# Minibinder variants against a Cyclobacteriaceae response regulator

The target was a response regulator from Cyclobacteriaceae.

Target sequence: MSLPKKILVGEDSSIIINLTKNVLAFENYEMTAARNGKQVLEKLENEDFDLILMDISMPVLDGIACTKLIREMKDEKKSSIPIIAISGNIHNMTHEDFRKAGFDDFIQKPLDYDRVLATVKKFLN

Starting binder: SDEELQKEIDELIAEIRKLFKQVPPDEEEAKTLRRFFRLSLRKLANGEMSKEEAIKALQFLIEQVRELQKEEQQ

Here is the predicted structure of the unmutated complex.
């Protein structure tokens, strides 16, 4: 019997966390929230996940710095996890810029949940 | 009954529109909430969501918009 896919979401807004959890649960994805990059790293050390949605503007440890640390992890299952950047603004970053930072794709804020689901499905299928 | 469910949906939609008038339209969380609203209505219209499920999604949305309003007042 297959288990639901597990998604780790790095996001510090309670409202965005709640909305994202609702949308992902409707599609039978399990979600764990982390409110900063340090919590993302802590959750990855203690649990297995199939994909990360990473807000790059998180407090404490931002999502770019967090992603670089993840890619340097010795556990190859964790260092190779699909990581999708969520960016609210201001970066005129290309796909190549995100790829060089260690991201596999990106989604621009404000979130369009059809786009979120399509992107998640692309990497989990 | 289907008519009772539709009436409740219409009332929830009206309440949500009133709540959104009290939140800055350019606020990023408010924009995401509005996109969730449109998604829910589209899924209902397309038959991807039952009227009972739509009521739950709209009630949940009201809770999130009210939470945003509390944050704006602090």
């Amino acid at each position: 019997m297959s288990l639901p896919k597990k998604i780790l979401v790095g996001e510090d807004s309670s409202i965005i966390i709640n909305l994202t959890k609702n949308v992902l649960a409707f599609e039978n994805y399990e979600m764990t929230a982390a409110r900063n990059g340090k919590q993302v790293l802590e959750k990855l050390e203690n649990e297995d996940f199939d994909l990360i949605l990473m807000d790059i503007s998180m407090p404490v440890l931002d999502g770019i710095a967090c992603t670089k640390l993840i890619r340097e992890m010795k556990d190859e299952k964790k260092s190779s996890i699909p990581i999708i950047a969520i960016s609210g603004n201001i970066h005129n970053m290309t796909h190549e810029d995100f790829r060089k930072a260690g991201f596999d794709d990106f989604i621009q804020k404000p979130l369009d949940y059809d786009r979120v689901l399509a992107t998640v499905k692309k990497f989990l299928n | 009954s289907d008519e009772e469910l539709q009436k409740e949906i219409d009332e929830l939609i009206a309440e949500i529109r009133k709540l959104f008038k009290q939140v800055p339209p350019d606020e990023e969380e408010a924009k995401t909430l509005r996109r969730f609203f449109r998604l829910s209505l589209r899924k209902l219209a397309n038959g991807e969501m039952s009227k009972e499920e739509a009521i739950k999604a709209l009630q949940f949305l009201i809770e999130q918009v009210r939470e945003l309003q509390k944050e704006e007042q602090q």

All structures and binding outcomes here were predicted by computation, and none has been measured.

## Helices 2 and 3 and the connecting loop

In terms of predicted binding, R66K was neither a gain nor a loss relative to the starting design. Neither side chain at this helix 3 position kept steady contact with the target, and the positive charge was conserved. The starting design remained the running best.

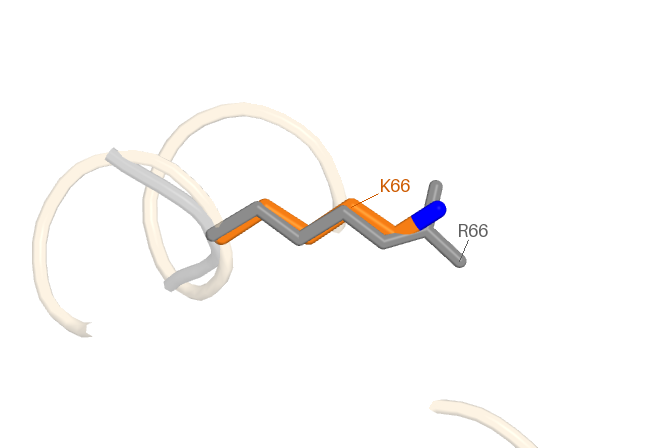
R66K, with no target residue near enough to draw; close-ups show old side chains in gray, new ones in orange and target residues in blue. Each close-up shows one of several predicted models, with close polar atoms joined by dashes; the text goes by what most predictions agree on, which may be fewer bonds.

With L33R/R35T, predicted binding diminished sharply. On helix 2, L33 had packed against target I15 and L19, while R35 had hydrogen-bonded to the backbone of target P110. The variant could not be placed reliably. Putting a charge against hydrophobic side chains was a plausible cause, although the changes were not separated.

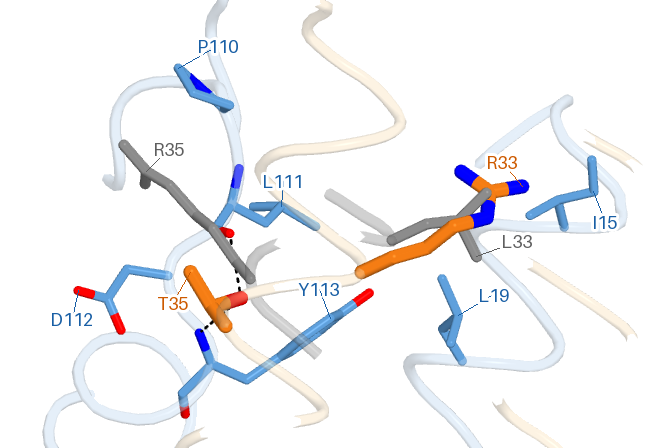
L33R/R35T near target I15, L19 and P110 to Y113.

The E53Q/A57S variant was built from the running best and came out as the stronger predicted binder. On helix 3, residue 53 only grazed target F26 before and after, and residue 57 had no lasting contact. One change removed a charge and the other added a hydroxyl, but the contacts did not explain the gain. Both were carried forward.

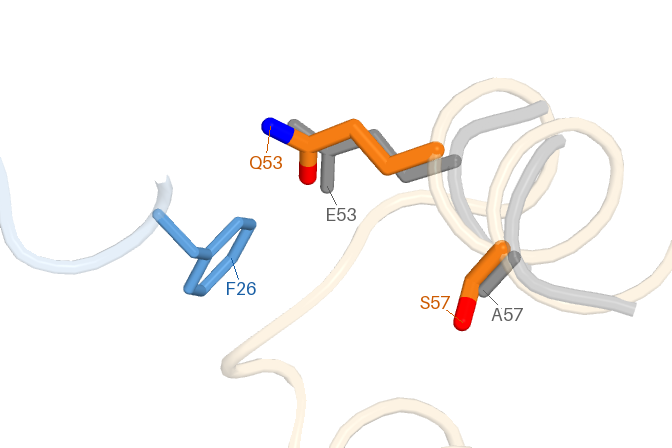
E53Q/A57S with target F26.

For predicted binding, M49I was a step backward from the running best, and it was dropped. Both side chains at this loop position packed against target F26. Flexible methionine may have fitted the ring better than branched isoleucine.

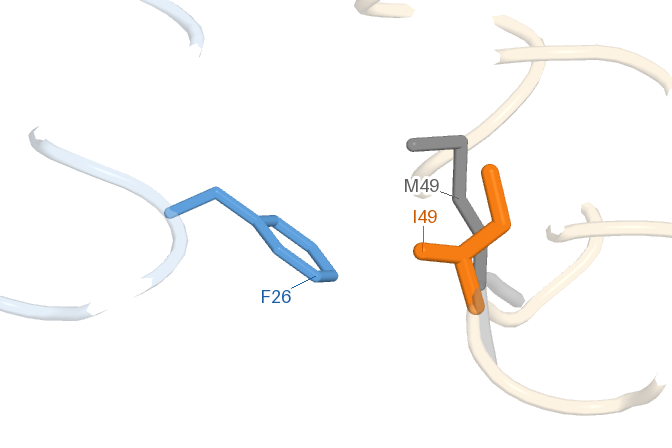
M49I beside target F26.

In mutant E28Q/R35Q, predicted binding was roughly preserved. E28, on helix 2, had rested against target K109 and P110, which Q28 only brushed. Q35 gave up arginine's hydrogen bond to the P110 backbone but formed others with target D112 and the Y113 backbone. Binder T32 also gained a backbone hydrogen bond to target L111 and lost contact with L19. Gains and losses may have cancelled, and the running best stayed.

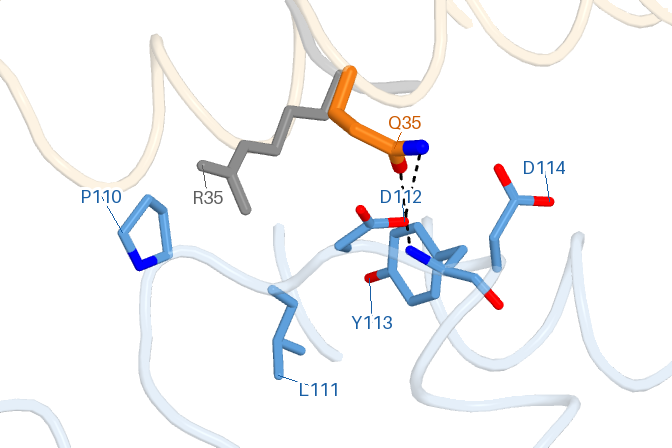
R35Q beside target residues P110 to D114.

## The contacts around target L19

The Q64M variant, made from the running best, was the weaker predicted binder and was set aside. Q64, on helix 3, had hydrogen-bonded to target N18. Methionine still packed there but could not replace the amide's bond, which probably contributed to the loss. Elsewhere, binder T32 and F36 lost contact with target L19 and N22, respectively, and binder K43 lost its salt bridge to target E27.

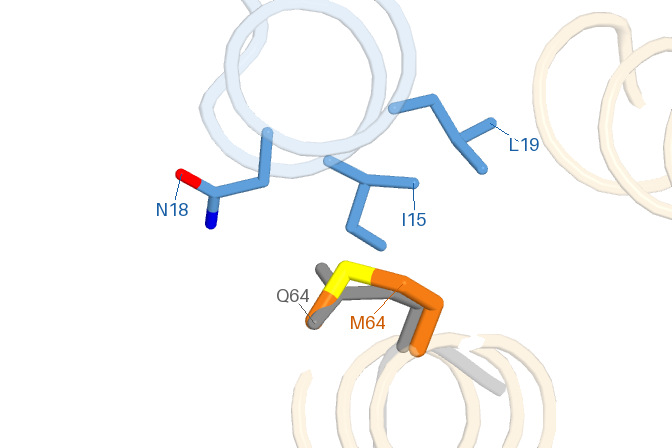
Q64M with target I15, N18 and L19.

In terms of predicted binding, T32V was an improvement over the running best. T32 had packed against target I16, L19 and Y113. Valine kept those contacts and added P110 and L111, although binder R35 stopped packing against P110. Replacing a hydroxyl with a methyl at nearly the same size likely suited this hydrophobic pocket. The running best now carried T32V/E53Q/A57S.

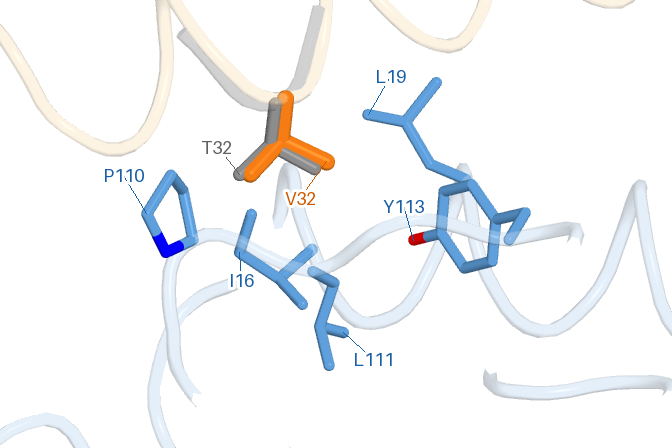
T32V among target I16, L19, P110, L111 and Y113.

With F36A/F60L, predicted binding fell steeply. F36 on helix 2 had covered target L19, N22 and V23, and F60 on helix 3 had covered N18, L19 and N22. No dependable binding arrangement emerged, perhaps because removing both rings left too little surface against that target helix.

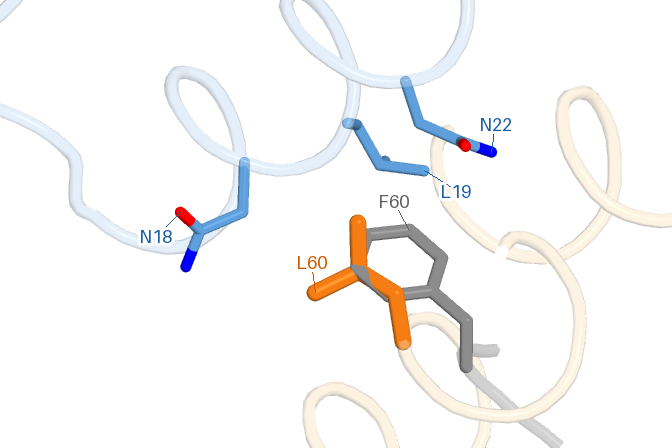
F60L with target N18, L19 and N22.

The V32I/F60H variant was a far weaker predicted binder than the running best. Its position on the target was uncertain, so new contacts could not be assigned. Isoleucine may have crowded the pocket that valine filled, or the more polar histidine may have been a poor partner for target L19. The pair did not distinguish these possibilities.

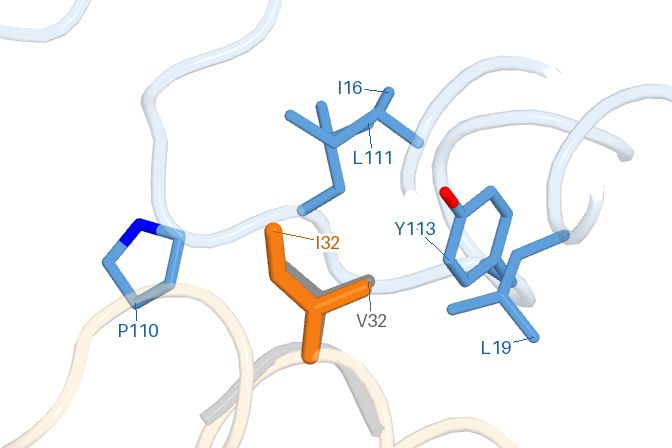
V32I among target I16, L19, P110, L111 and Y113.

## Helix 2 and its neighbors on helix 3

As far as predicted binding went, E28D/E29K was a step backward. E28 had formed a salt bridge with target K109, while the shorter D28 only skimmed P110. E29 had hydrogen-bonded to target S13 and packed against I15 and I16, all of which K29 hardly reached. Binder V32 also lost target L19, and binder Q64 stopped packing against N18. Lost polar contacts were a reasonable explanation, and the pair was not kept.

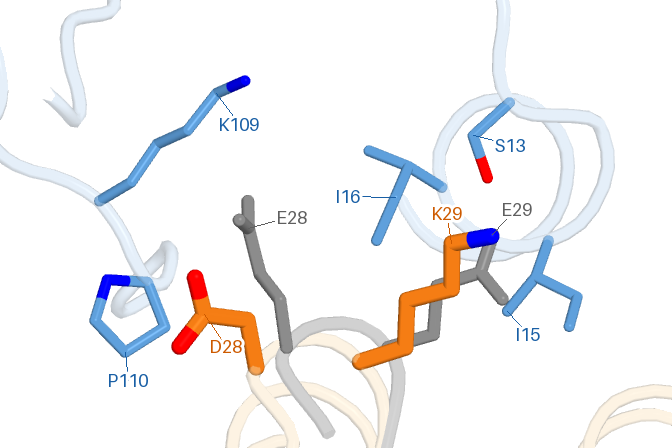
E28D/E29K near target S13, I15, I16, K109 and P110.

In mutant L33W/F36T, predicted binding was greatly diminished. Both new residues touched target L19, but W33 lost I15, and T36 lost N22 and V23. Binder E67 also left target I15, while binder Q64 picked up L19. A bulkier residue at one position apparently could not make up for a smaller one on the next helical turn.

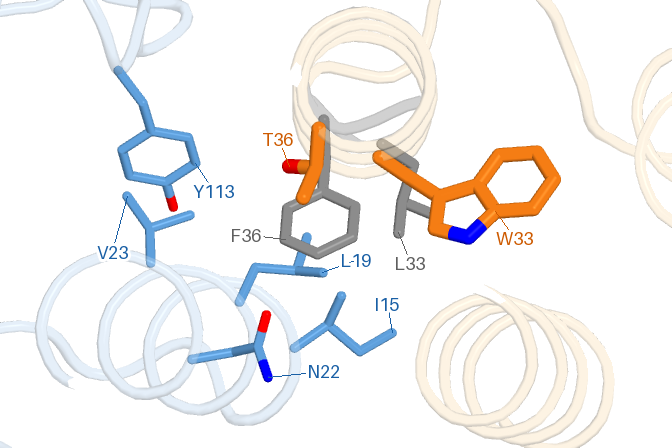
L33W/F36T with target I15, L19, N22, V23 and Y113.

The R35S/F60L variant was predicted to be neither stronger nor weaker than the running best, which stayed in place. S35 traded the target P110 backbone hydrogen bond for bonds to D112 and the Y113 backbone. L60 retained only target N22, and binder V32 lost L19 and P110. In return, binder F36 reached target Y113, binder L39 reached L117, and binder R38 formed a salt bridge with D112. This rearrangement may have offset the smaller side chain at 60.

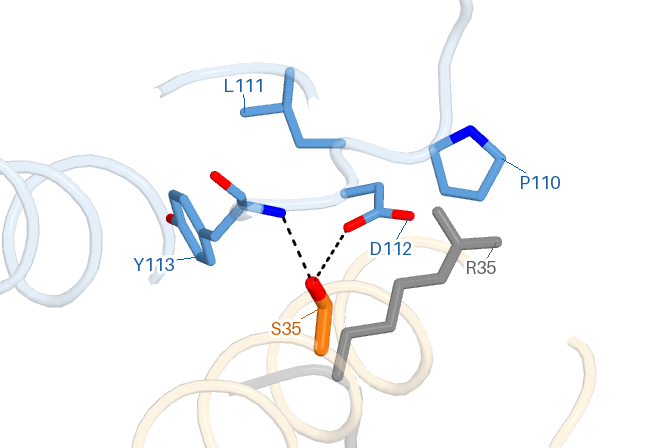
R35S beside target residues P110 to Y113.

In terms of expected binding, E29D/E67D was a large step backward. E29 had reached target S13, I15 and I16, and E67 on helix 3 had lain against I15. The variant had no trustworthy placement. Both changes kept the charge while removing a methylene, suggesting that reach or aspartate's poorer helix propensity mattered.

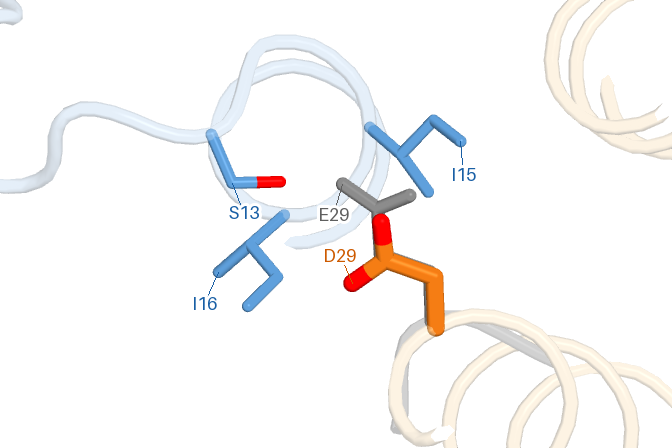
E29D near target S13, I15 and I16.

With R35S/M49I, predicted binding diminished. S35 hydrogen-bonded to the backbone of target Y113 instead of P110, and I49 still lay against F26. Binder F36 gained target Y113, and binder L39 gained F26 and L117. However, binder E28 lost its K109 salt bridge, and binder E29 and L33 lost I16 and I15, respectively. M49I was a likely contributor given its earlier result, but the running best kept neither change.

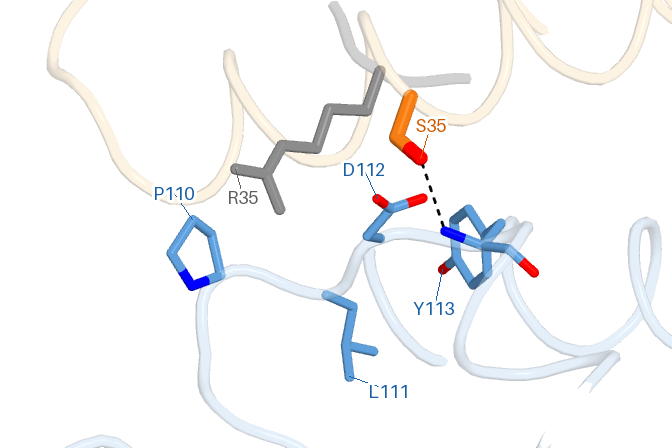
R35S with target P110, L111, D112 and Y113.

The V32T/F36A variant, built from the running best, was the weaker predicted binder. Restoring threonine gave up contact with target P110 and L111. A36 touched Y113 in place of L19, N22 and V23. Both changes reduced hydrophobic coverage, which probably explained the decline.

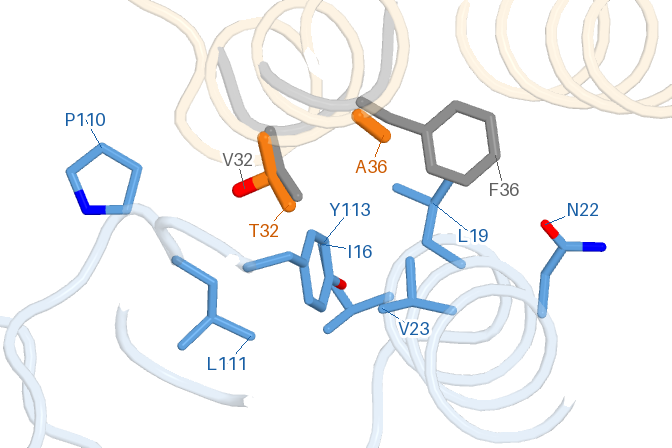
V32T/F36A with target I16, L19, N22, V23, P110, L111 and Y113.

For predicted binding, F36A alone was a step backward from the running best. Alanine again exchanged target L19, N22 and V23 for Y113, and binder E28 stopped packing against K109. Losing this ring was therefore costly even with V32 present. The loss was smaller than with F36A/F60L, suggesting that F60 mattered more once F36 was gone.

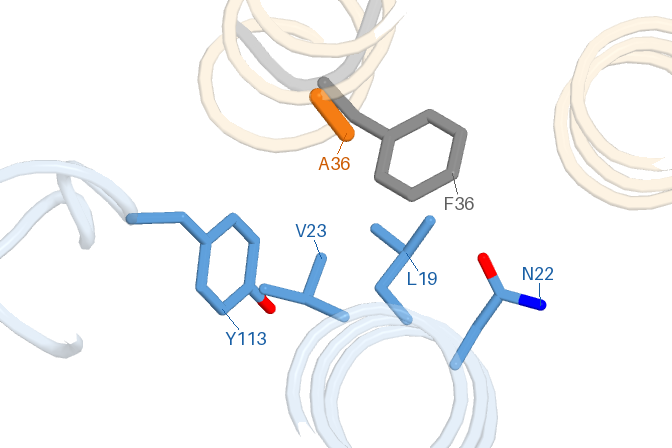
F36A with target L19, N22, V23 and Y113.

## The target I15 and F26 patches

In mutant L33E/E48D, predicted binding dropped heavily, and no reliable complex was obtained. L33 had sat against target I15 and L19, whereas E48 in the binder's loop had only grazed F26. A charge at 33 was the likelier problem, as with L33R, although neither was tested alone.

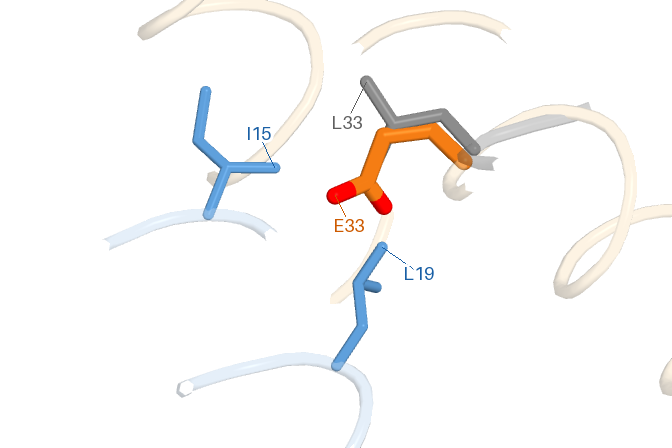
L33E near target I15 and L19, with the variant overlaid on the earlier design's pose.

The M49I variant was built again, now from the running best containing V32, and it was the weaker predicted binder. Isoleucine still contacted target F26, so the contacts alone did not account for the loss. The repeat supported a preference for methionine here.

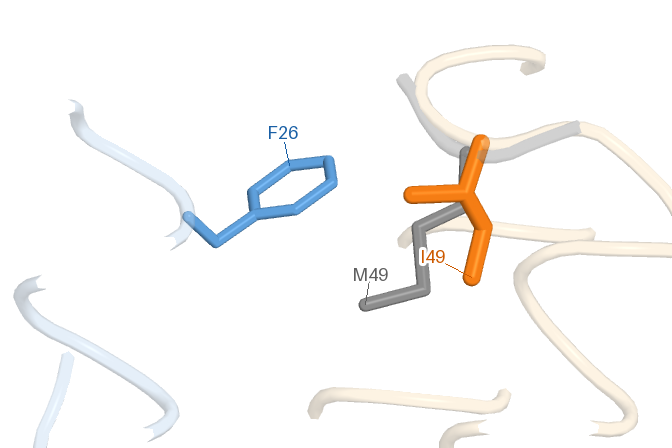
M49I against target F26.

In terms of predicted binding, K43D/L68M was a major step backward. K43, on helix 2, had packed against target F26 and formed a salt bridge with E27, while D43 made no stable contact. On helix 3, M68 kept leucine's contact with target I15. Replacing a long, positive side chain with a short, negative one near E27 was the more evident suspect, though L68M could have contributed.

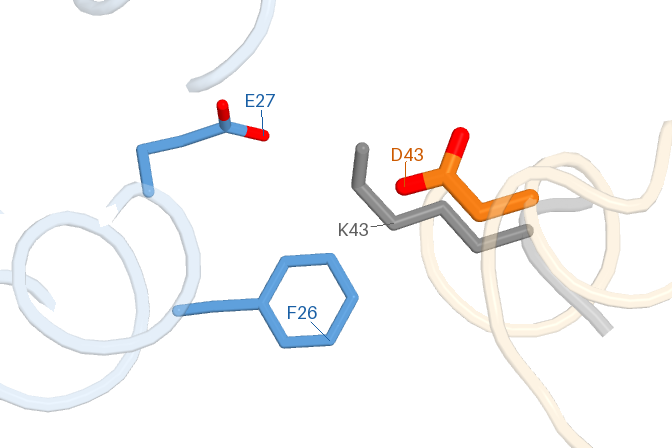
K43D with target F26 and E27.

## The whole interface

The best design overall was T32V/E53Q/A57S. It was predicted to bind better than the starting design, with a confidently modelled interface.

Final binder: SDEELQKEIDELIAEIRKLFKQVPPDEEEAKVLRRFFRLSLRKLANGEMSKEQAIKSLQFLIEQVRELQKEEQQ

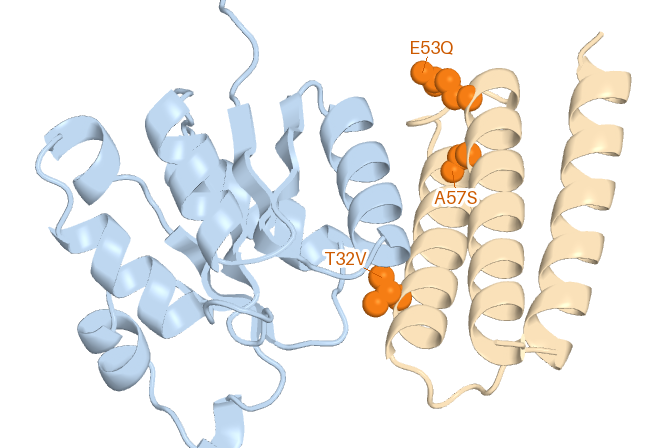
The final complex, with the target in pale blue, the binder in pale orange and side chains that differ from the start as orange spheres.

The predictions favored hydrophobic coverage of target I15, I16, L19 and V23. On the binder, that meant a compact valine at 32, leucine at 33 and a large aromatic side chain at 36, supported by F60 and L68. Leucine at 60 was tolerated alongside R35S, in a rearranged interface.

Around that center, the favored design had side chains with enough reach and matching chemistry: binder E28 for target K109, E29 for S13, R42 for D114, K43 for E27, Q64 for N18, E67 against I15 and M49 against F26. Only positions 49 and 64 among these were changed individually, and R42 was never varied. Position 35 accepted glutamine or serine in some pairings, with different hydrogen bonds to the target's P110 to Y113 stretch. Q53 and S57 helped as a pair for reasons that remained unclear.

The predictions argued most directly against alanine at 36, isoleucine at 49 and methionine at 64. Paired changes also cautioned against charge or extra bulk at 33, reversed charge at 29 or 43, and shortening the contacting glutamates to aspartate.